# Reading a nanobody interface, substitution by substitution

The target is a DUF6894 domain-containing protein from Hyphomicrobiales: MPRYFFHARVDGDLIPDREGFELRDADQAWRAATAVAVDLVEGESAGVALSIVIVVDDGAGNIVLEMPVSEAIASLDCPPRSN

The starting binder is a nanobody: QVQLVESGGGVVQPGRSLRLSCAASGSDFLLLRMGWYRQAPGKQRELVASIDVGYGRANYADSVKGRFTISRDNSKNTMYLQMNSLKPEDTAVYYCYARVLVLDSSDLIIRVKYWGQGTQVTVSS

Structure prediction before any mutation:
């Protein structure tokens, strides 16, 4: 199974995922990135999380997707306590 | 599956310090957040501190702010809790937890919490 790496871009700085996560394909990687975004917003400082971009690569230097947390959240039903 | 290994608990006098550690290991998961809960006898388990893996932001219960510091070693899945100025009310079993993503048996992405075995912290004269 391919291994995908879920980095966080915060104010232009990339915070790397060194472990990665084995997933079937890029569709599953997209679903995982969405779950990362939801988890970041559910943290105690949800407003700061909305400026983060999740950057996913395949371990070979190819960026598979870039997901702004704000866009991921806007594409879902908002949580009842979205701040 | 994820395994959490805690260390650093003990018996100390009021005003002293302890440092707890928690190492996360395993395969087939994405680590999202780590933290500490504590449970005193007859009380509910309460959040003490947590830290985001990606962003590194720490959160603290009001009762420990300014005394406890959570940190993470970015080169490994190890988390620390520095506990300064310990008080008798800090006496509890301290549990490491991790929130992760896994694939379930239907290949769906789900969020799961894992708990450590707990380490006793006793603050008494």
């Amino acid at each position: 199974m391919p291994r995908y790496f879920f980095h966080a871009r915060v104010d232009g700085d990339l915070i790397p995922d060194r472990e990665g996560f084995e997933l079937r394909d890029a569709d599953q990687a997209w679903r995982a990135a969405t779950a990362v975004a939801v988890d970041l917003v559910e943290g105690e400082s949800a407003g700061v999380a909305l400026s983060i971009v999740i950057v996913v690569d395949d371990g070979a230097g190819n960026i598979v997707l870039e997901m702004p947390v704000s866009e991921a959240i806007a594409s879902l039903d908002c949580p009842p306590r979205s701040n | 599956q994820v395994q959490l290994v805690e260390s650093g608990g003990g018996v100390v006098q009021p005003g002293r310090s302890l440092r707890l550690s928690c190492a996360a290991s395993g395969s087939d998961f994405l680590l999202l957040r780590m933290g500490w809960y504590r449970q005193a006898p007859g009380k509910q388990r309460e959040l003490v501190a947590s830290i985001d893996v990606g962003y590194g932001r720490a959160n603290y219960a009001d009762s420990v702010k300014g005394r406890f510091t959570i940190s993470r070693d970015n080169s490994k899945n190890t988390m620390y809790l520095q506990m300064n100025s310990l008080k008798p009310e800090d006496t509890a079993v301290y549990y490491c937890y991790a929130r992760v993503l896994v694939l379930d048996s239907s290949d769906l992405i789900i969020r799961v919490k894992y708990w450590g075995q707990g380490t006793q912290v006793t603050v008494s004269s």

Residues are numbered sequentially along each chain, with no antibody numbering scheme. All structures and binding effects here are computed rather than measured, and could be mistaken.

The site centres on a target helix presenting nonpolar Ala32, Ala35, Val36 and Leu40 alongside acidic Asp39 and Glu42. Around it lie strand residues Phe6 and Val10 and loops carrying Phe21, Glu22, Glu44 and Ile52. The binder approaches with all three of its binding loops, CDR1, CDR2 and CDR3. Each variant is built on, and compared with, the incumbent: the best design so far.

## 1. Leu32Lys + Tyr55Met

Would Leu32Lys + Tyr55Met be a gain or a loss for binding? A large predicted loss. In CDR1, Lys32 meets the same target residues as leucine, Val36 and Asp39, but brings a charge beside the valine. In CDR2, Met55 keeps target Ile52 and trades Val10 and Val48 for Glu44. This variant alone cannot apportion the blame.

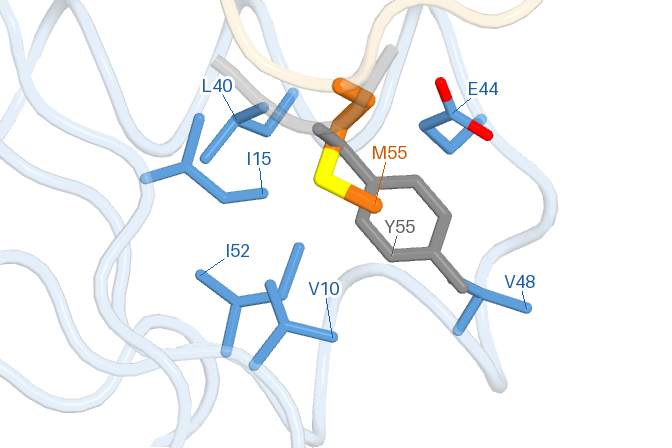
Tyr55Met near target Val10, Val48 and Ile52, with the old side chain gray, the new one orange and target residues blue. The close-ups each come from a single predicted structure, whose polar contacts are dashed; a bond that most other predictions lack is treated as absent in the text.

## 2. Asp28Asn

Is Asp28Asn worth synthesizing for tighter binding? Yes, the prediction is an improvement. The CDR1 aspartate sits close to another negative charge, target Glu22. Asparagine, similar in size but neutral, rests against target Phe21 and Glu22 and hydrogen-bonds to the Glu22 backbone. Exchanging repulsion for a hydrogen bond probably explains the gain, and this becomes the incumbent.

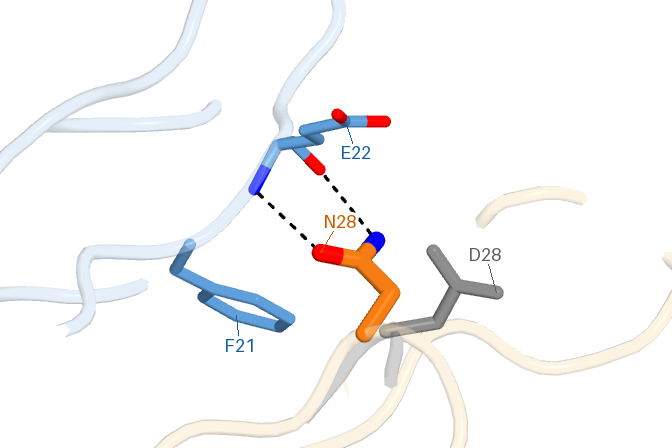
Asp28Asn beside target Phe21 and Glu22.

## 3. Arg111Tyr

Should Arg111Tyr be a priority? Not particularly; predicted binding is about the same. This CDR3 position gives up salt bridges to target Asp39 and Glu42. Tyrosine instead hydrogen-bonds to the backbone of target Ala35 and contacts the target's tail, Pro80 to Asn83, which may compensate. The incumbent stays.

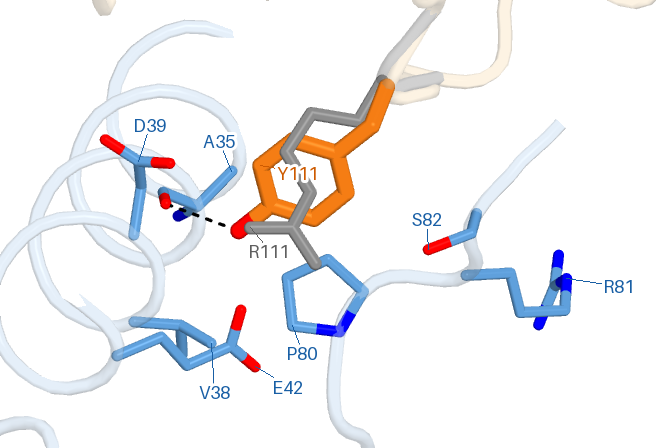
Arg111Tyr with target Ala35, Asp39, Glu42 and Pro80 to Ser82.

## 4. Tyr55Met

Does Tyr55Met alone damage the interface? No, binding is expected to hold, and the incumbent stands. Methionine keeps target Ile52 and exchanges Val10 and Val48 for Leu40, Ser45 and Ala49, so this largely nonpolar patch seems not to need a ring. That points to Leu32Lys, alone or in combination, as the trouble in variant 1.

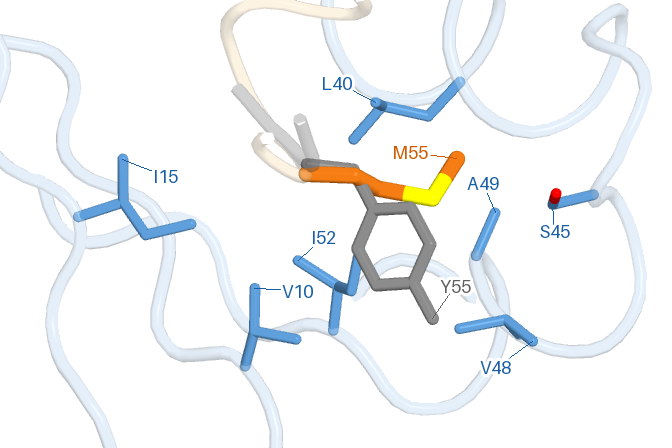
Tyr55Met among target Val10, Leu40, Ser45, Val48, Ala49 and Ile52.

## 5. Leu101Tyr

Is Leu101Tyr bad news for binding? Yes, modelled binding falls sharply. The CDR3 leucine nestles against target Phe21, Ala32 and Ala35. Tyrosine adds Val36 and a hydrogen bond to the Ala35 backbone but loses Ala32, while binder Leu32 loses target Asp39. The larger ring probably fits poorly where leucine's shape suits the helix.

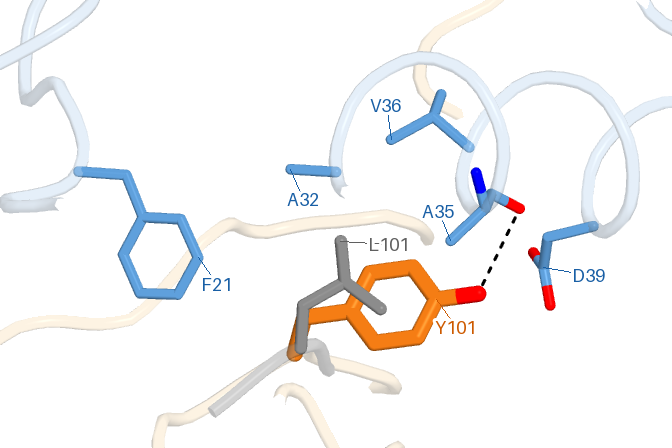
Leu101Tyr with target Phe21, Ala32, Ala35 and Val36.

## 6. Arg111Lys

Is Arg111Lys worth pursuing? Not for binding, which is computed to stay level. Lysine preserves the positive charge and both salt bridges to target Asp39 and Glu42. Arginine stays.

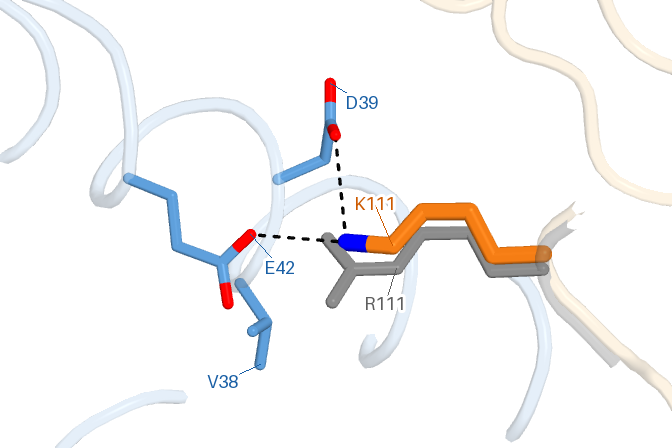
Arg111Lys facing target Asp39 and Glu42.

## 7. Tyr55Ile + Gly56Ala

Would Tyr55Ile + Gly56Ala be a gain or a loss? A predicted gain, and the new incumbent. Ile55 retains target Val10 and Ile52 and reaches Leu40 in place of Val48. Ala56 grazes target Ile15, where glycine has no lasting contact, and binder Asp52 gains a hydrogen bond to target Ser45. Better nonpolar fit or a stiffer CDR2 could be responsible; neither substitution is tested alone.

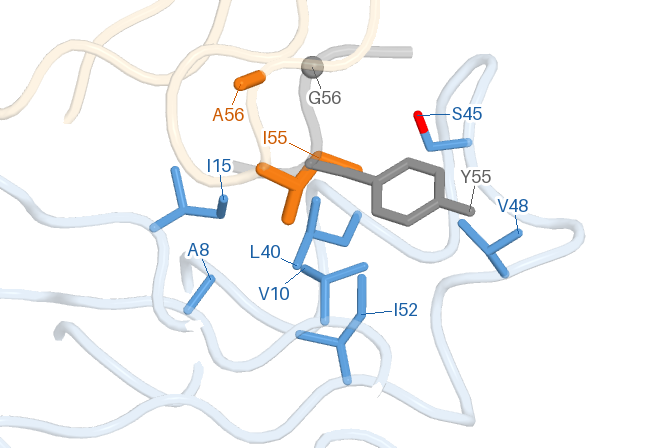
Tyr55Ile + Gly56Ala with target Val10, Ile15, Leu40, Val48 and Ile52.

## 8. Asp52Gln

Is Asp52Gln worth making for tighter binding? Probably not; the prediction hardly moves. Glutamine drops CDR2's new hydrogen bond to target Ser45 and only brushes Asp39, Leu40, Gly43 and Glu44. Removing a negative charge near those acids may offset the lost bond. Aspartate is kept.

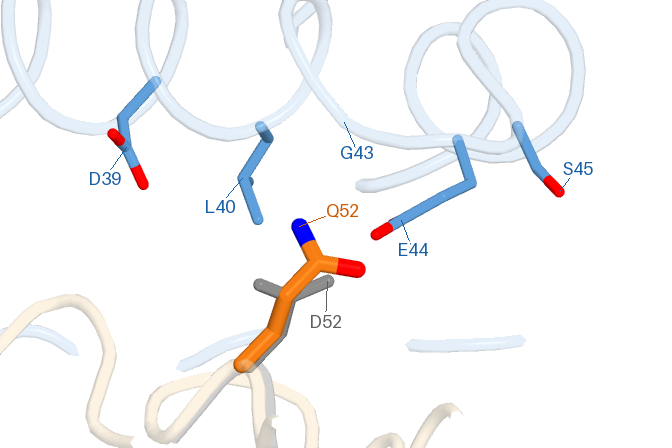
Asp52Gln near target Asp39, Leu40, Gly43, Glu44 and Ser45.

## 9. Phe29Met

Does Phe29Met deserve priority? There is no particular reason, as expected binding is unchanged. Both side chains merely skim target Gly20 and Phe21, so this CDR1 position seems peripheral. Phenylalanine remains.

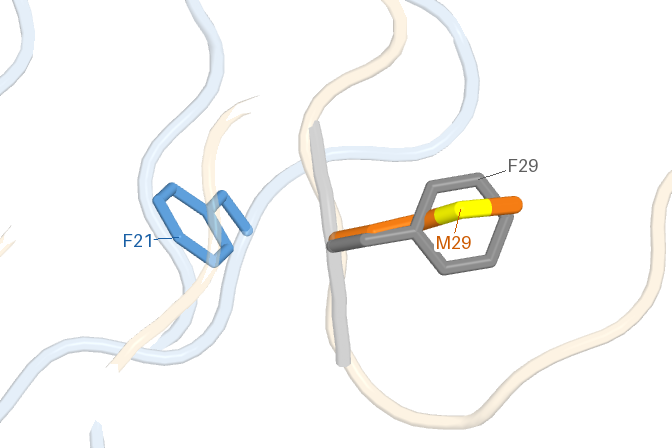
Phe29Met near target Phe21.

## 10. Arg33Val

Does Arg33Val harm the interface? No, it is predicted to benefit binding, and becomes the incumbent. CDR1 surrenders a salt bridge to target Asp39, and valine lies against target Glu44. Meanwhile binder Arg99 packs against Asp39 and gains a salt bridge to Glu44, though binder Leu32 loses target Val36. Perhaps the smaller residue relieves crowding among the binder's arginines.

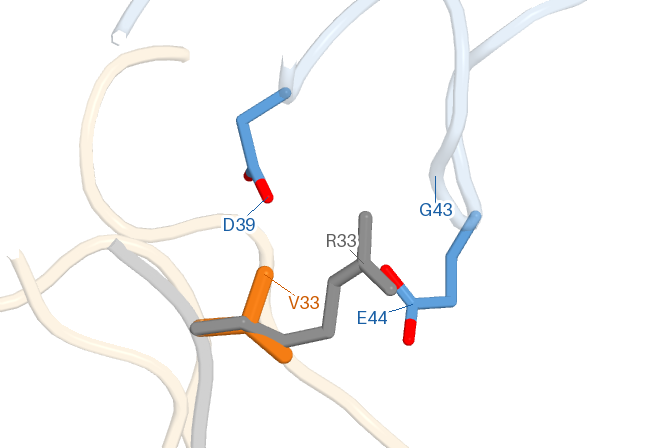
Arg33Val with target Asp39, Gly43 and Glu44.

## 11. Ser50Ala

Is Ser50Ala bad news? No, the predicted effect is neutral. Either residue makes only glancing contact with target Glu44, so this CDR2 hydroxyl apparently contributes little. The incumbent is unchanged.

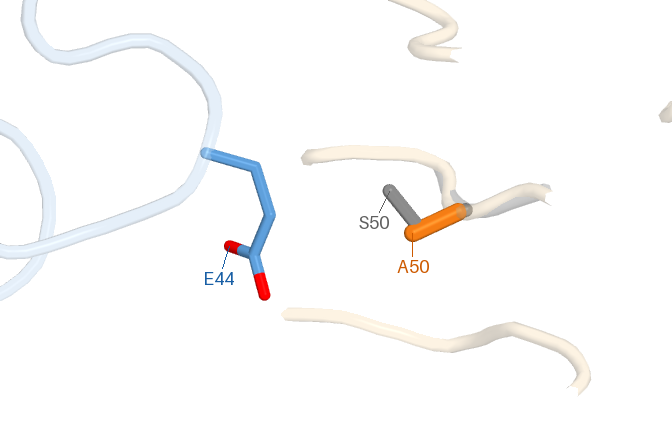
Ser50Ala near target Glu44.

## 12. Arg99Phe

Is Arg99Phe worth pursuing? Not for binding, which looks similar in the model, so arginine stays. This CDR3 position loses its salt bridges to target Asp39 and Glu44, and phenylalanine finds no stable partner. Binder Arg111 also loses its bridge to target Glu42, while binder Ala56 settles against target Ile15. The contacts do not explain this tolerance, which cautions against crediting Arg99's extra bridge for variant 10.

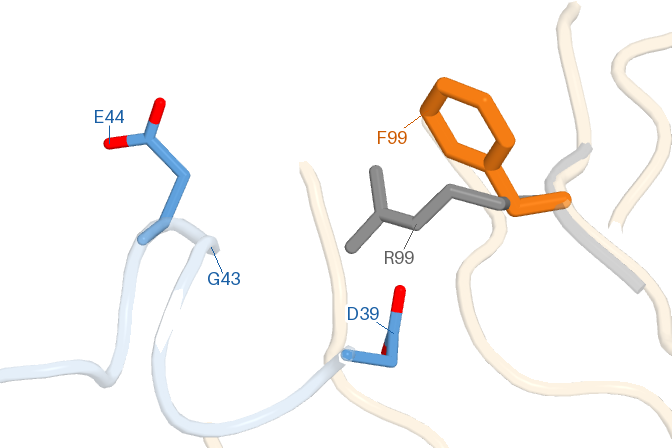
Arg99Phe near target Asp39, Gly43 and Glu44.

## 13. Arg99Phe + Leu101Ile

Would Arg99Phe + Leu101Ile be a gain or a loss? A heavy loss in predicted binding. Phe99 just brushes target Asp39, and Ile101 keeps target Phe21 and Ala35 but loses Ala32. Further along CDR3, Leu103 and Ile109 both let go of target Gln28, and Ile109 of Phe21 too. Since Arg99Phe alone is tolerated, suspicion falls on Leu101Ile or the combination. Isoleucine branches nearer the backbone than leucine and, like tyrosine, misses target Ala32, suggesting that shape matters here.

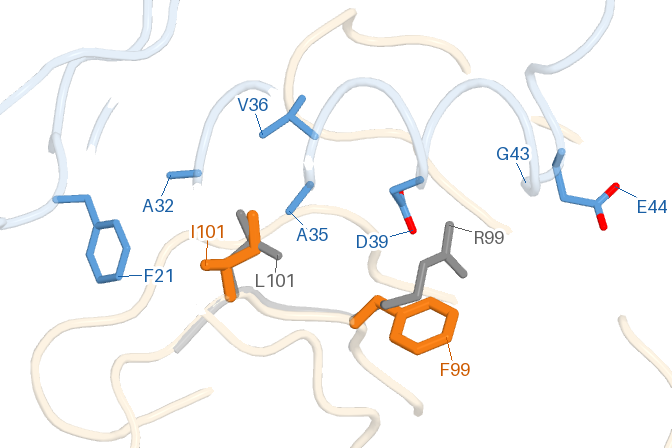
Arg99Phe + Leu101Ile with target Phe21, Ala32, Ala35, Asp39 and Glu44.

## 14. Leu32Phe

Is Leu32Phe worth synthesizing for tighter binding? No, it is expected to bind worse. Phenylalanine keeps target Asp39 and adds Val36, but binder Leu103 loses target Gln28 and binder Ile109 loses target Phe21. The ring may nudge the binder out of position. Together with the lysine variant, this suggests a preference for a medium-sized aliphatic side chain.

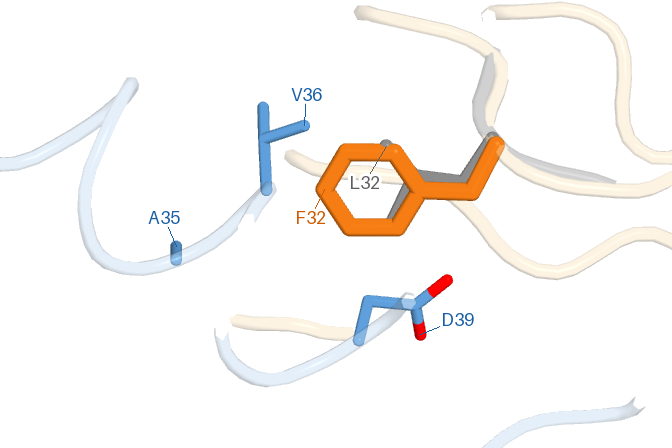
Leu32Phe against target Ala35, Val36 and Asp39.

## 15. Leu103Gln

Should Leu103Gln move up the queue? No particular reason; computed binding is comparable, and leucine stays. Glutamine still rests on target Leu23 and replaces packing against Gln28 with a hydrogen bond, so this spot seems to accept polarity. Binder Ile109 loses target Phe21 and Gln28 here too, so those losses alone are unlikely to explain variants 13 and 14.

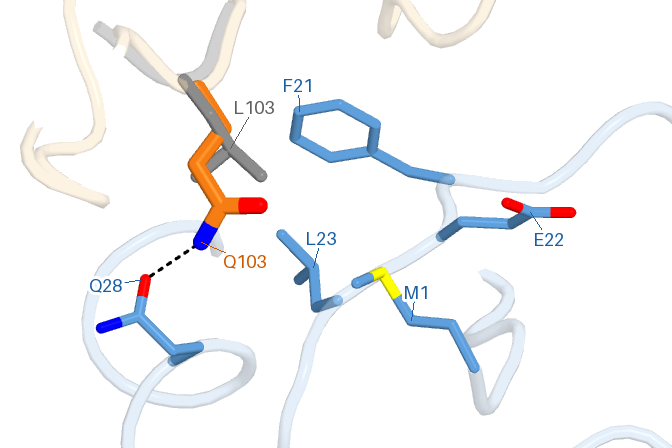
Leu103Gln with target Leu23 and Gln28.

## 16. Gly54Trp + Ile55Lys

Does Gly54Trp + Ile55Lys damage the interface? Yes, predicted binding suffers badly. Where CDR2's glycine only grazes target Ala8 and Ile15, tryptophan presses against Phe6, His7, Ala8, Val36 and Leu40. Lys55 hydrogen-bonds to the backbone of target Leu40 and Glu44 but abandons Val10 and Ile52. Excess bulk, a charge on a nonpolar patch, or both could outweigh the added contacts.

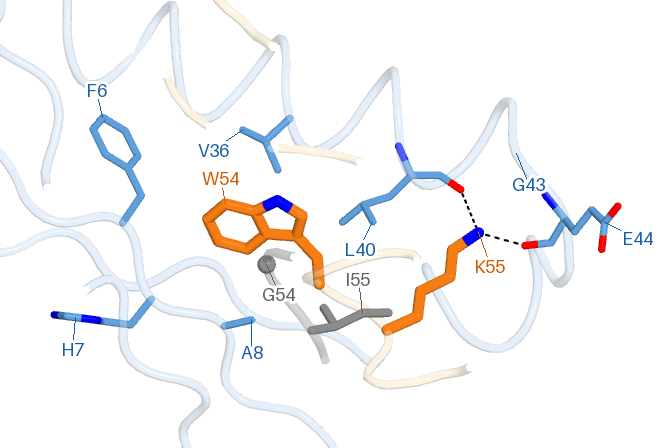
Gly54Trp + Ile55Lys with target Phe6, His7, Ala8, Val36, Leu40 and Glu44.

## 17. Ser50Gly + Arg111Gln

Is Ser50Gly + Arg111Gln bad news? No, it is neutral in the prediction, and the incumbent holds. Gly50 gives up a faint contact with target Glu44. Gln111 replaces salt bridges to target Asp39 and Glu42 with a hydrogen bond to Asp39. As with tyrosine, position 111 appears to manage without a charge.

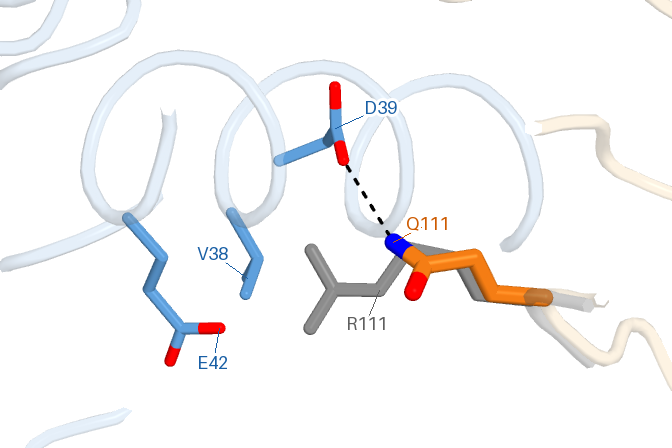
Arg111Gln facing target Asp39 and Glu42.

## 18. Arg57His + Asn59Ser

Is Arg57His + Asn59Ser worth pursuing? Not for binding; the model shows little difference. In CDR2, His57 keeps target Val48 and gains a hydrogen bond to Ser45, while binder Asp52 loses its own. Ser59 has a lighter hold on target Glu44 than asparagine does. These small exchanges may cancel, and neither substitution is kept.

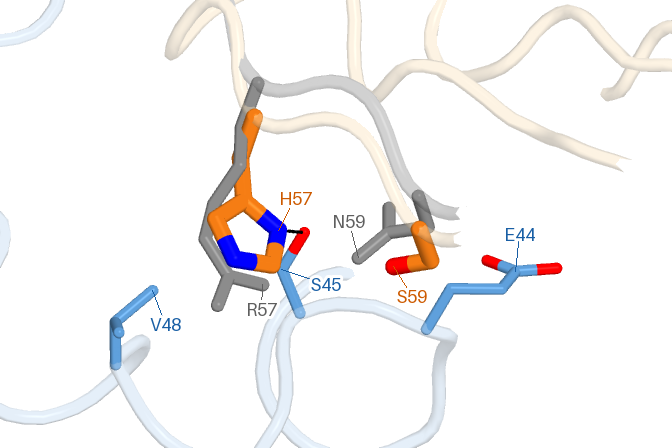
Arg57His + Asn59Ser with target Glu44, Ser45 and Val48.

## What the predictions favor

The best design is variant 10, carrying Asp28Asn + Arg33Val + Tyr55Ile + Gly56Ala. It is predicted to bind far better than the start, with a confidently modelled interface.

Its sequence is: QVQLVESGGGVVQPGRSLRLSCAASGSNFLLLVMGWYRQAPGKQRELVASIDVGIARANYADSVKGRFTISRDNSKNTMYLQMNSLKPEDTAVYYCYARVLVLDSSDLIIRVKYWGQGTQVTVSS

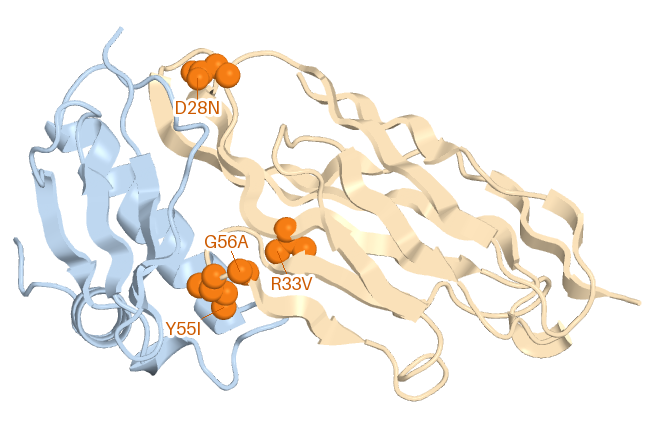
The final complex, with the target pale blue, the binder pale orange and side chains that differ from the start as orange spheres.

The predictions favor well-fitted aliphatic side chains at the centre of the interface. Keep leucine at binder position 101, against target Phe21, Ala32 and Ala35, and at binder position 32, beside target Asp39. Binder Ile55, paired with Ala56, suits the patch of target Val10, Leu40 and Ile52. Binder Leu30, Asp107 and Ile109 also contact the target, but no variant tests them.

Near the target's acids, neutral residues do well: asparagine at binder position 28 beside Glu22, and valine at 33 beside Glu44. Salt bridges from binder positions 99 and 111 appear individually dispensable, and positions 29, 50, 52, 57, 59 and 103 tolerate the substitutions tried without improving.

The models argue against aromatic rings at binder positions 32 and 101 and against the Gly54Trp + Ile55Lys pair, and probably against lysine at 32 and isoleucine at 101. On this target, fit appears to count for more than extra contacts or opposite charges.